# Tuning a nanobody against an HTH cro/C1-type domain protein

The target was an HTH cro/C1-type domain-containing protein, a member of the helix-turn-helix family, and the sequence used may be just one domain of it.

Target sequence: MTLSIDARALVIESIQDGLAQGTLEIGEAVRRLRVEVTGLHQSQFAKMCKISVRTLVHIEHGEGNQTLKSLNSVFRPFGLKMGVVRIRRDFS

Starting nanobody (VHH, 116 residues): QLQLVESGGGLVQAGGSMRLSCAASGTSSPDFIGWHRQAPGKQRELVAKIVAEFPQYDDSVKGRFTISRDNTKNTVYLQMNSLKVEDTAVYYCAAFYLDNLAKAYWGQGTQVTVSS

Folding the sequences together gives this model.
Amino acid sequence: MTLSIDARALVIESIQDGLAQGTLEIGEAVRRLRVEVTGLHQSQFAKMCKISVRTLVHIEHGEGNQTLKSLNSVFRPFGLKMGVVRIRRDFS
Amino acid sequence: QLQLVESGGGLVQAGGSMRLSCAASGTSSPDFIGWHRQAPGKQRELVAKIVAEFPQYDDSVKGRFTISRDNTKNTVYLQMNSLKVEDTAVYYCAAFYLDNLAKAYWGQGTQVTVSS
């Protein structure tokens, strides 16, 4: 069962926070967007993002040399793109 | 603003069929569009949706309900077959955009009543 609409928004925020803090790997972030937000299989998600299934599989598994272009293709449907964040100091 | 209008509900005997329509009007087509239902005393639950071009179904209706889209009319349909008394609910069309998941668009609902 896919998540409720409110839960999906919370998943997106959690993914953004994890990527910004460096606690979430980009491949897992993409897998969570696919599974938890869209509920699509890899072949369907790749078609939606206009990339090959092989490219998507490599992205999700953190394999190979993925380009900024291919990563942005995955994030674009969600209104997201790769960017830089300030490194946070952690005094705890 | 995206507006959704449901139609097609009513009274039907168990085992019967019914087709719901959700007409969408607005500036752009939503990324997700589908049907939720709320039975008396229960929470609203997802029934079926189209994500991009791919239908997805709740297990309770899989094989009995079919969701489809007519892009020329900007309309989504829910064909409901083999209806059961437990399918009785108000059915709501809902939509949203992947780039703004915090905002959902809802229709006013259409009553489906399945009698034994």

The site combined helices and loops. Near the target's N-terminus lay T2, I5, R8, A9 and I12. Further along came T38, G39, L40, Q44, K47 and M48, then a loop carrying P77 and F78. In the starting design, the binder's CDR2 mainly faced the middle group, while CDR3 touched all three.

Numbering is sequential along each chain and follows no antibody scheme. Every structure and outcome here was computed, and none was measured. Each candidate was built on, and compared with, the best design so far, called the reference.

## 1. L101→I

L101→I left predicted binding about the same, and the starting design remained the reference. At this CDR3 position, leucine and isoleucine both rested against target R8, A9 and I12. The two isomers are similarly hydrophobic, and in this setting the helix surface apparently accepted either shape.

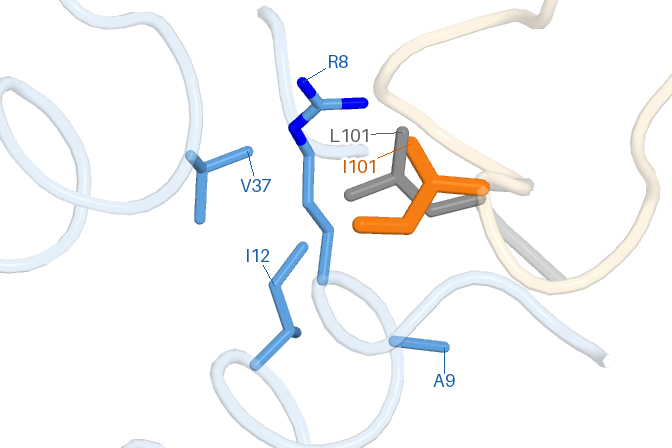
L101→I beside target R8, A9, I12 and V37, with the old side chain in gray, the new one in orange and target residues in blue. The close-ups each come from a single predicted structure, whose polar contacts are dashed; the description keeps to bonds found in a majority of the models.

## 2. F54→H + D58→W + F96→Q + L98→M

F54→H + D58→W + F96→Q + L98→M was far inferior by the score. In the reference's CDR2, F54 lay against target L40 and Q44, and D58 grazed M1. In CDR3, F96 covered target I5 and R8, while L98 sat among T38, M48, P77 and F78.

The candidate could not be placed reliably on the target. Making both phenylalanine positions more polar may have eroded hydrophobic packing, but no single substitution could be blamed.

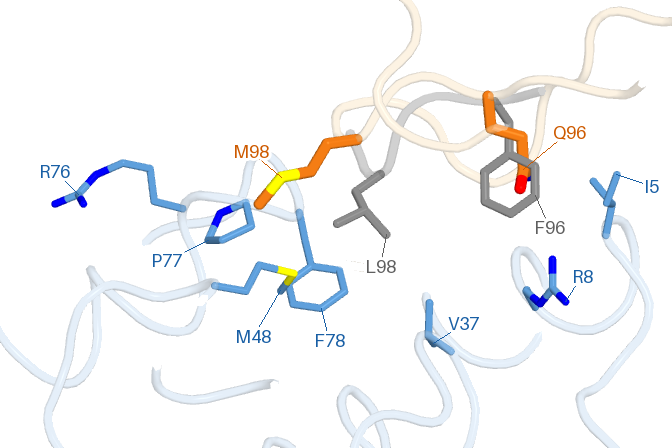
L98→M and F96→Q overlaid on the reference pose, near target I5, R8, M48, P77 and F78.

## 3. F32→L

With F32→L, predicted binding was essentially unchanged, so the reference stayed. In CDR1, F32 had only skimmed target R8, V37 and T38, and leucine skimmed V37 alone. Elsewhere, binder W106 gained packing against target I5 while binder L101 lost its packing against R8, changes that may have offset each other.

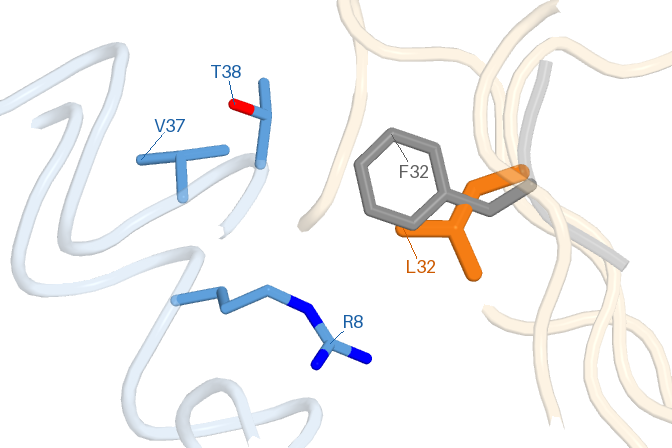
F32→L with target R8, V37 and T38.

## 4. F54→T

The F54→T candidate was predicted to bind much more weakly. The CDR2 phenylalanine had lain across target L40 and Q44, and with threonine no dependable binding mode emerged. A short, hydroxyl-bearing side chain probably could not replace a broad ring over the leucine and the nonpolar part of the glutamine.

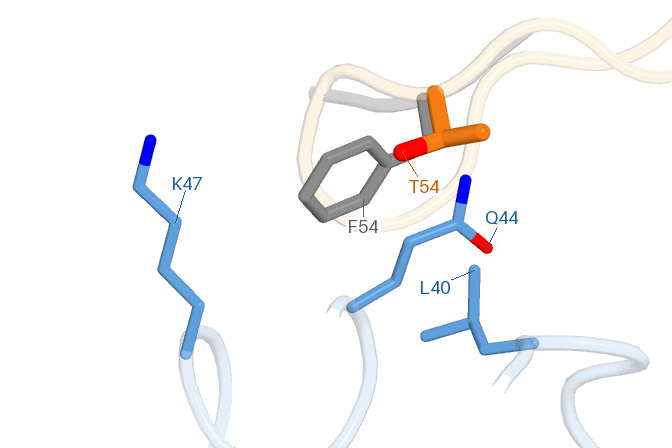
F54→T overlaid on the reference pose, beside target L40, Q44 and K47.

## 5. F32→M

F32→M made predicted binding stronger, and this candidate became the reference. Methionine lightly touched target R8 and V37, where phenylalanine had also brushed T38, and binder L101 stopped packing against target A9.

These contacts did not explain the gain. Perhaps a flexible, unbranched side chain fitted this edge of the interface more easily than phenylalanine or leucine.

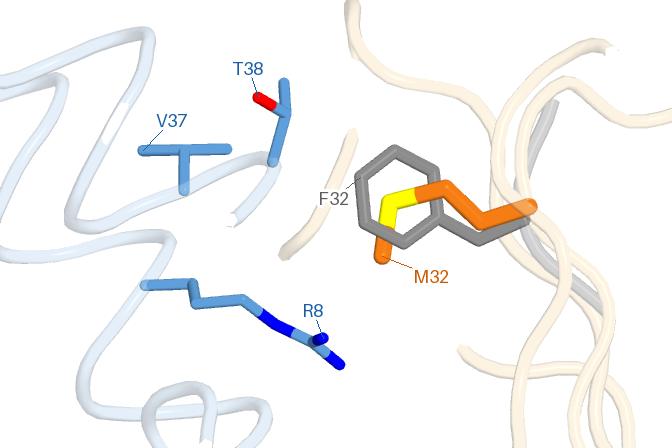
F32→M with target R8, V37 and T38.

## 6. L98→G

L98→G made predicted binding far weaker. In the reference, this CDR3 leucine nestled against target M48, P77 and F78, whereas the glycine candidate had no trustworthy placement. Glycine removes the side chain and loosens the backbone, so it may have both uncovered this hydrophobic patch and unsettled the loop.

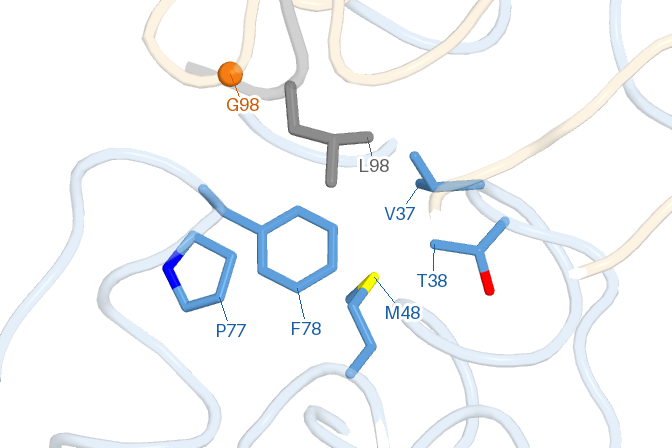
L98→G overlaid on the reference pose, among target V37, T38, M48, P77 and F78.

## 7. F54→T

F54→T, this time in the design carrying M32, was far inferior by the score. Here the ring had contacted target K47 as well as L40 and Q44, and threonine again left the complex poorly defined. The CDR1 methionine evidently did not make the ring dispensable.

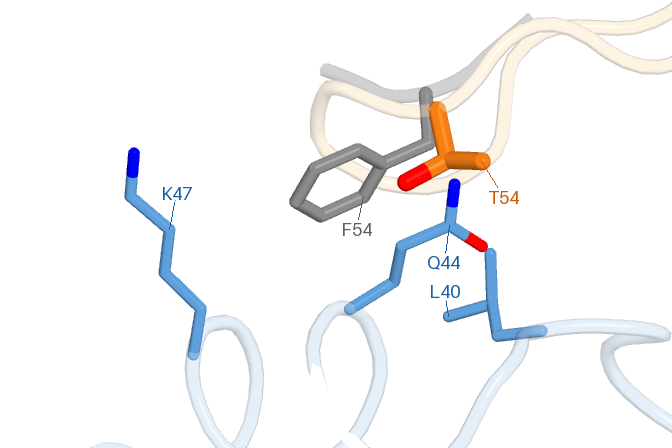
F54→T overlaid on the reference pose, with target L40, Q44 and K47.

## 8. Q56→S

Predicted binding was weaker with Q56→S. The CDR2 glutamine had hydrogen-bonded to the backbone of target T38 and leaned on G39, while serine made no lasting contact. Serine can form hydrogen bonds too, but it was probably too short to reach that backbone.

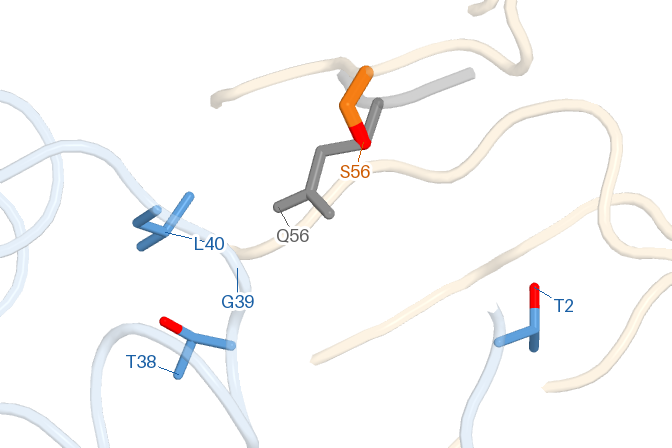
Q56→S near target T2, T38, G39 and L40.

## 9. S28→V + M32→F + K103→D + A104→G

S28→V + M32→F + K103→D + A104→G was inferior by the score. In CDR1, position 28 made no steady contact either way, and the restored F32 packed against target I5, replacing methionine's light touch on R8 and V37. In CDR3, D103 grazed target R8 where lysine had held no contact, and G104 only brushed I5 and R8 where alanine had packed against I5.

The binder also shifted. Its H36 and A94 met target I5 and its F96 met R8, while its K49 moved away from that arginine's like charge. However, binder L98 lost target P77 and binder L101 lost R8. The new contacts apparently did not compensate, though the individual effects could not be separated.

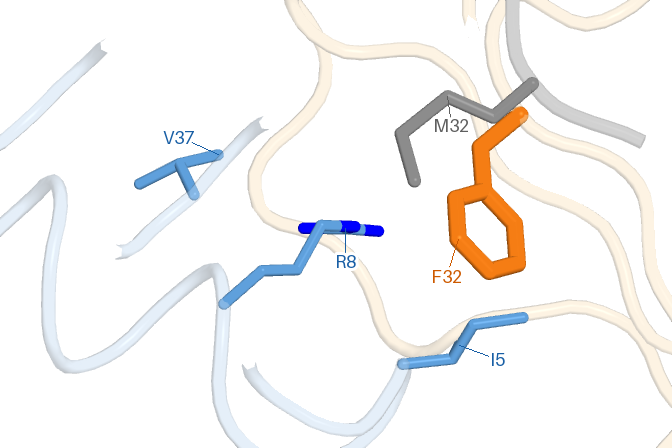
M32→F with target I5, R8 and V37.

## 10. F54→E

With F54→E, the nanobody was predicted to bind far more weakly. Phenylalanine had packed against target L40, Q44 and K47, and the glutamate candidate gave no reliable complex. An acid near K47 might look attractive, but together with the threonine results, this suggested that the position needed a large nonpolar surface more than a complementary charge.

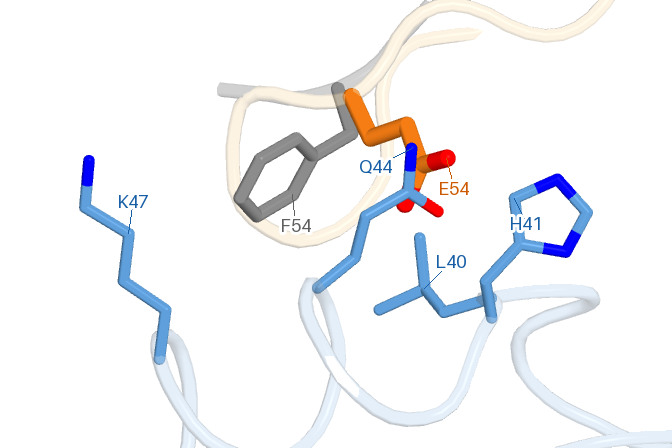
F54→E overlaid on the reference pose, near target L40, H41, Q44 and K47.

## 11. K49→F + L98→E + D99→L + L101→I

K49→F + L98→E + D99→L + L101→I gave much weaker predicted binding. In the reference, K49 of CDR2 sat close to the like charge of target R8. In CDR3, L98 contacted target M48, P77 and F78, D99 lay against F78, and L101 met R8 and I12.

The candidate's placement was too uncertain to read contacts from. A charge at position 98, facing a hydrophobic patch, was a plausible cause, but it was not tested alone.

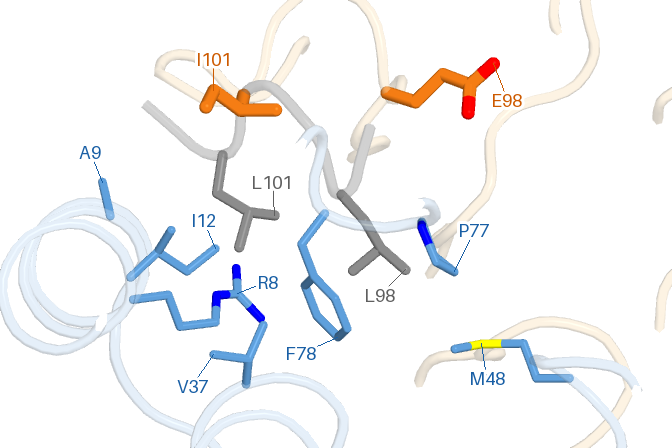
L98→E and L101→I overlaid on the reference pose, with target R8, A9, I12, M48, P77 and F78.

## 12. F96→S

F96→S was far inferior by the score. The CDR3 ring had rested on target I5, whereas serine hydrogen-bonded to R8 and the binder shifted. Binder M32 gained packing against target R8, and binder H36 packed against I5 and bonded to its backbone.

Meanwhile, binder F54 lost target K47, and binder L98 lost P77 and F78. The penalty may therefore have come from disturbed packing elsewhere as much as from the missing ring.

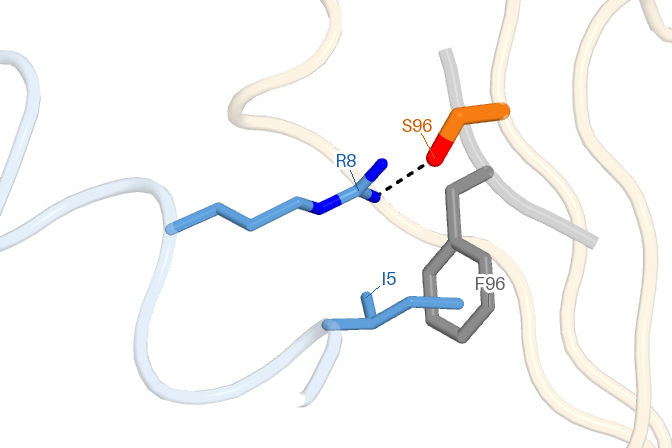
F96→S with target I5 and R8.

## 13. L98→Q

Predicted binding became much weaker with L98→Q. Leucine's fit against target M48, P77 and F78 gave way to an uncertain placement of the whole binder. Glutamine keeps roughly leucine's bulk but ends in a polar amide. Taken with the glycine result, this suggested that the patch needed a side chain both sizeable and hydrophobic.

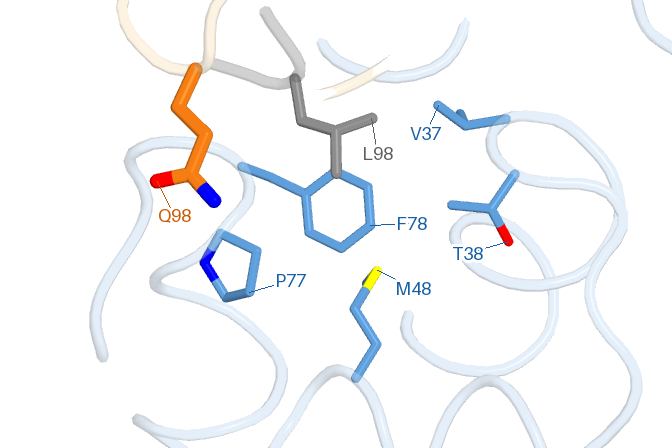
L98→Q overlaid on the reference pose, among target V37, T38, M48, P77 and F78.

## 14. V51→S

The V51→S candidate was predicted to bind far more weakly. This CDR2 valine had been tucked against target T38 and L40, and serine produced no credible bound arrangement. Binder V51 and F54 shared target L40, so a smaller, polar residue probably broke up a joint hydrophobic contact.

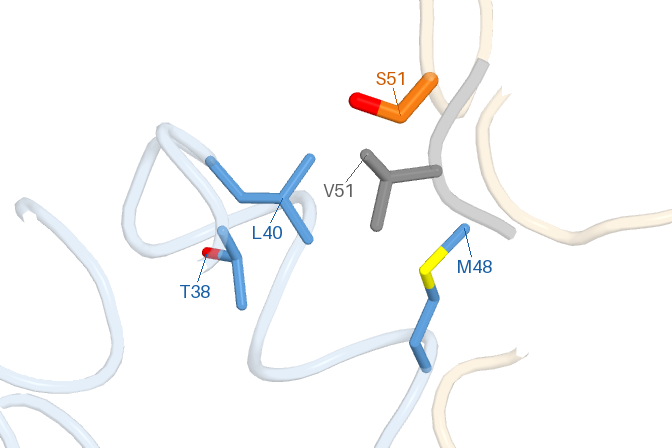
V51→S with target T38, L40 and M48.

## 15. D99→N

D99→N was about level with the reference by the score and was not kept. The CDR3 aspartate had packed against target F78, while asparagine only brushed P77, F78 and G79. Binder M32 also gained packing against target R8. The negative charge at position 99 seemed to contribute little.

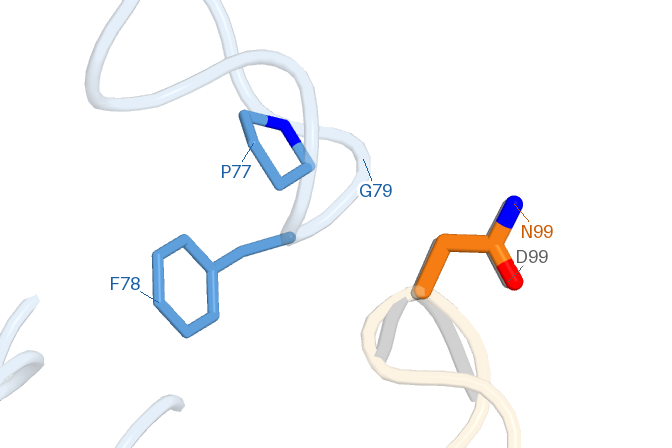
D99→N beside target P77, F78 and G79.

## 16. L101→I

With L101→I, now alongside M32, the nanobody was predicted to bind more tightly, and it became the reference. Leucine had contacted target R8 and I12, and isoleucine added A9. Binder L98 also regained target T38, although binder A104 loosened its contact with I5.

The same substitution had been neutral in candidate 1, where leucine already reached A9. It may have helped here by restoring packing that the M32 design lacked.

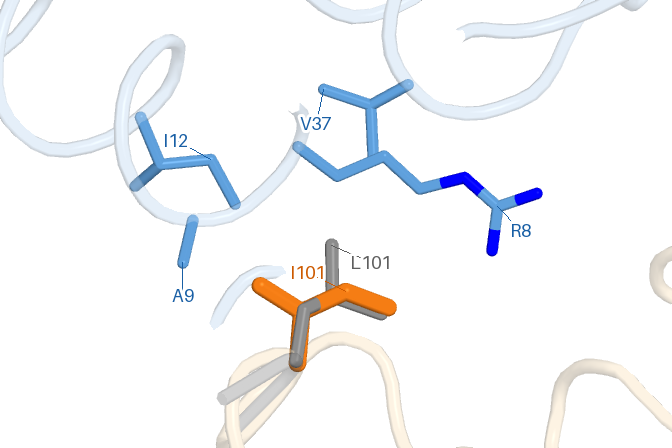
L101→I with target R8, A9, I12 and V37.

## 17. I33→V + K49→V + F96→G + A104→T

I33→V + K49→V + F96→G + A104→T was superior by the score, and all four substitutions entered the reference. In CDR1, V33 grazed target I5, where isoleucine had made no steady contact. In CDR2, K49 had packed against and hydrogen-bonded to target T2, but near the positive R8. Valine removed that charge and packed against I5.

In CDR3, G96 only brushed target I5 and R8 in place of the ring's packing on I5. T104 replaced alanine's light touch on I5 with hydrogen bonds to target D6 and R8, plus packing against D6.

Elsewhere, binder M32 gained target I5, framework L46 gained L3, and binder D58 bonded to the backbone of M1. Binder E53 and L98 lost packing against target K47 and P77 respectively, and binder Q56 lost a bond to the G39 backbone.

Less repulsion and new contacts around the target's N-terminus may explain why losing F96 was tolerated here, unlike in candidate 12. No substitution could be credited individually.

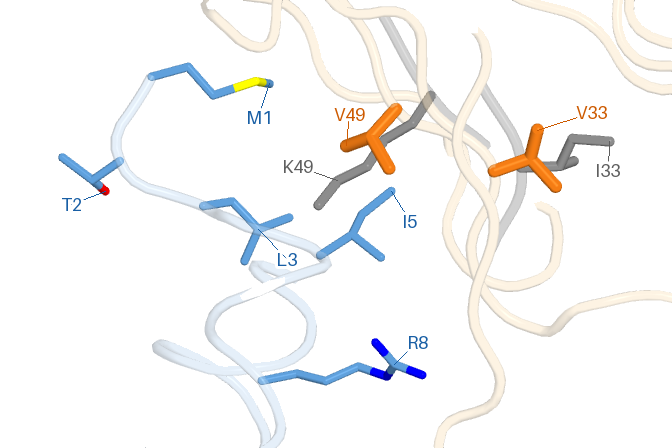
K49→V and I33→V near target M1, T2, L3, I5 and R8.

## 18. V51→Q + Y57→V + N100→E + T104→E

V51→Q + Y57→V + N100→E + T104→E made predicted binding far weaker. In the reference's CDR2, V51 packed against target T38 and L40, and Y57 grazed M1. In CDR3, the N100 backbone bonded to target R8, and T104 bonded to D6 and R8.

No reliable complex was obtained. A polar residue at 51 may have hurt as serine did, and glutamate at 104 may have repelled target D6, but neither effect was isolated.

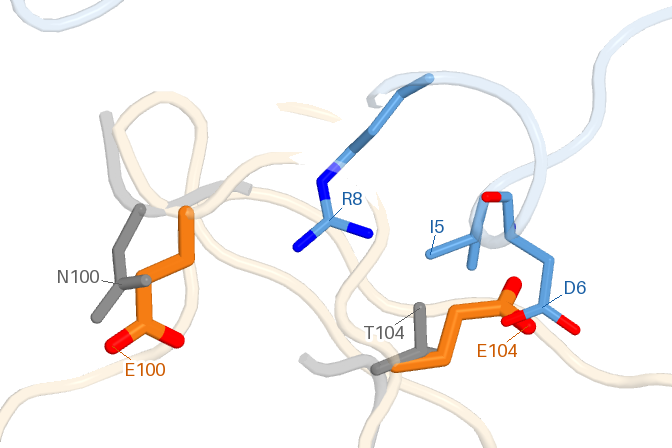
T104→E and N100→E overlaid on the reference pose, near target I5, D6 and R8.

## 19. Y97→Q

The Y97→Q candidate was predicted to bind more weakly. This CDR3 tyrosine had hydrogen-bonded to target R8 through its backbone, while glutamine kept no steady contact. Since both residues have the same backbone atoms, the ring may have acted indirectly by holding the loop in shape.

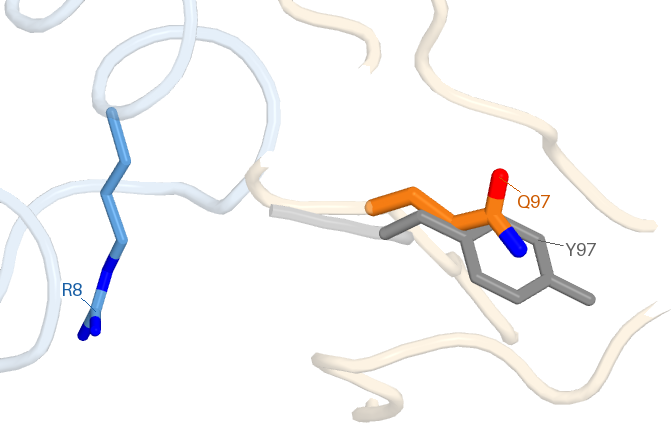
Y97→Q with target R8.

## The final design and what this target wants

Candidate 17 was the best design overall and was predicted to bind far more tightly than the start. It carried F32→M + I33→V + K49→V + F96→G + L101→I + A104→T, and its interface was modelled with confidence.

Final sequence: QLQLVESGGGLVQAGGSMRLSCAASGTSSPDMVGWHRQAPGKQRELVAVIVAEFPQYDDSVKGRFTISRDNTKNTVYLQMNSLKVEDTAVYYCAAGYLDNIAKTYWGQGTQVTVSS

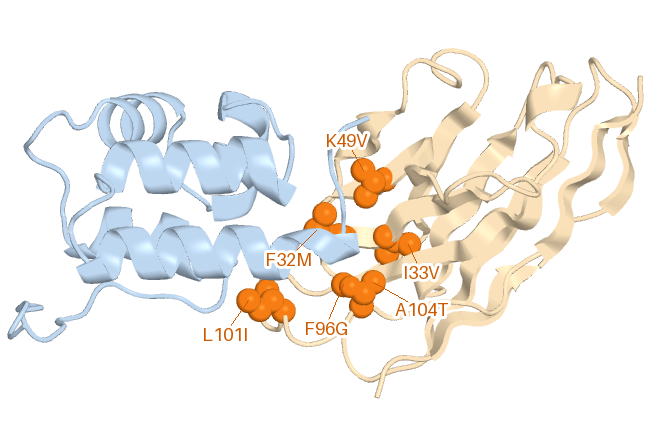
The whole final complex, with the target in pale blue, the binder in pale orange and side chains that differ from the start as orange spheres.

The predictions favored hydrophobic anchors on the binder: valine at 51 against target T38 and L40, an aromatic ring at 54 over L40, Q44 and K47, and leucine at 98 against T38, M48 and F78. Beside them, binder Q56 had the reach to bond to the target's backbone. Binder E53 kept a salt bridge to target K47, though it was never varied.

Along the target's N-terminal helix, the predictions favored nonpolar binder residues at 32 and 49 around I5, and isoleucine at 101 against A9, I12 and E13. Target R8 was met by neutral hydrogen-bonding partners: the backbones of binder Y97, N100 and K103, together with T104, which also engaged target D6.

The predictions argued against polar or charged replacements at binder positions 51, 54 and 98, glycine at 98, a shorter side chain at 56, and glutamine in place of the ring at 97. Removing F96 was favored only as part of a wider change around target I5 and R8, so those substitutions are best carried together.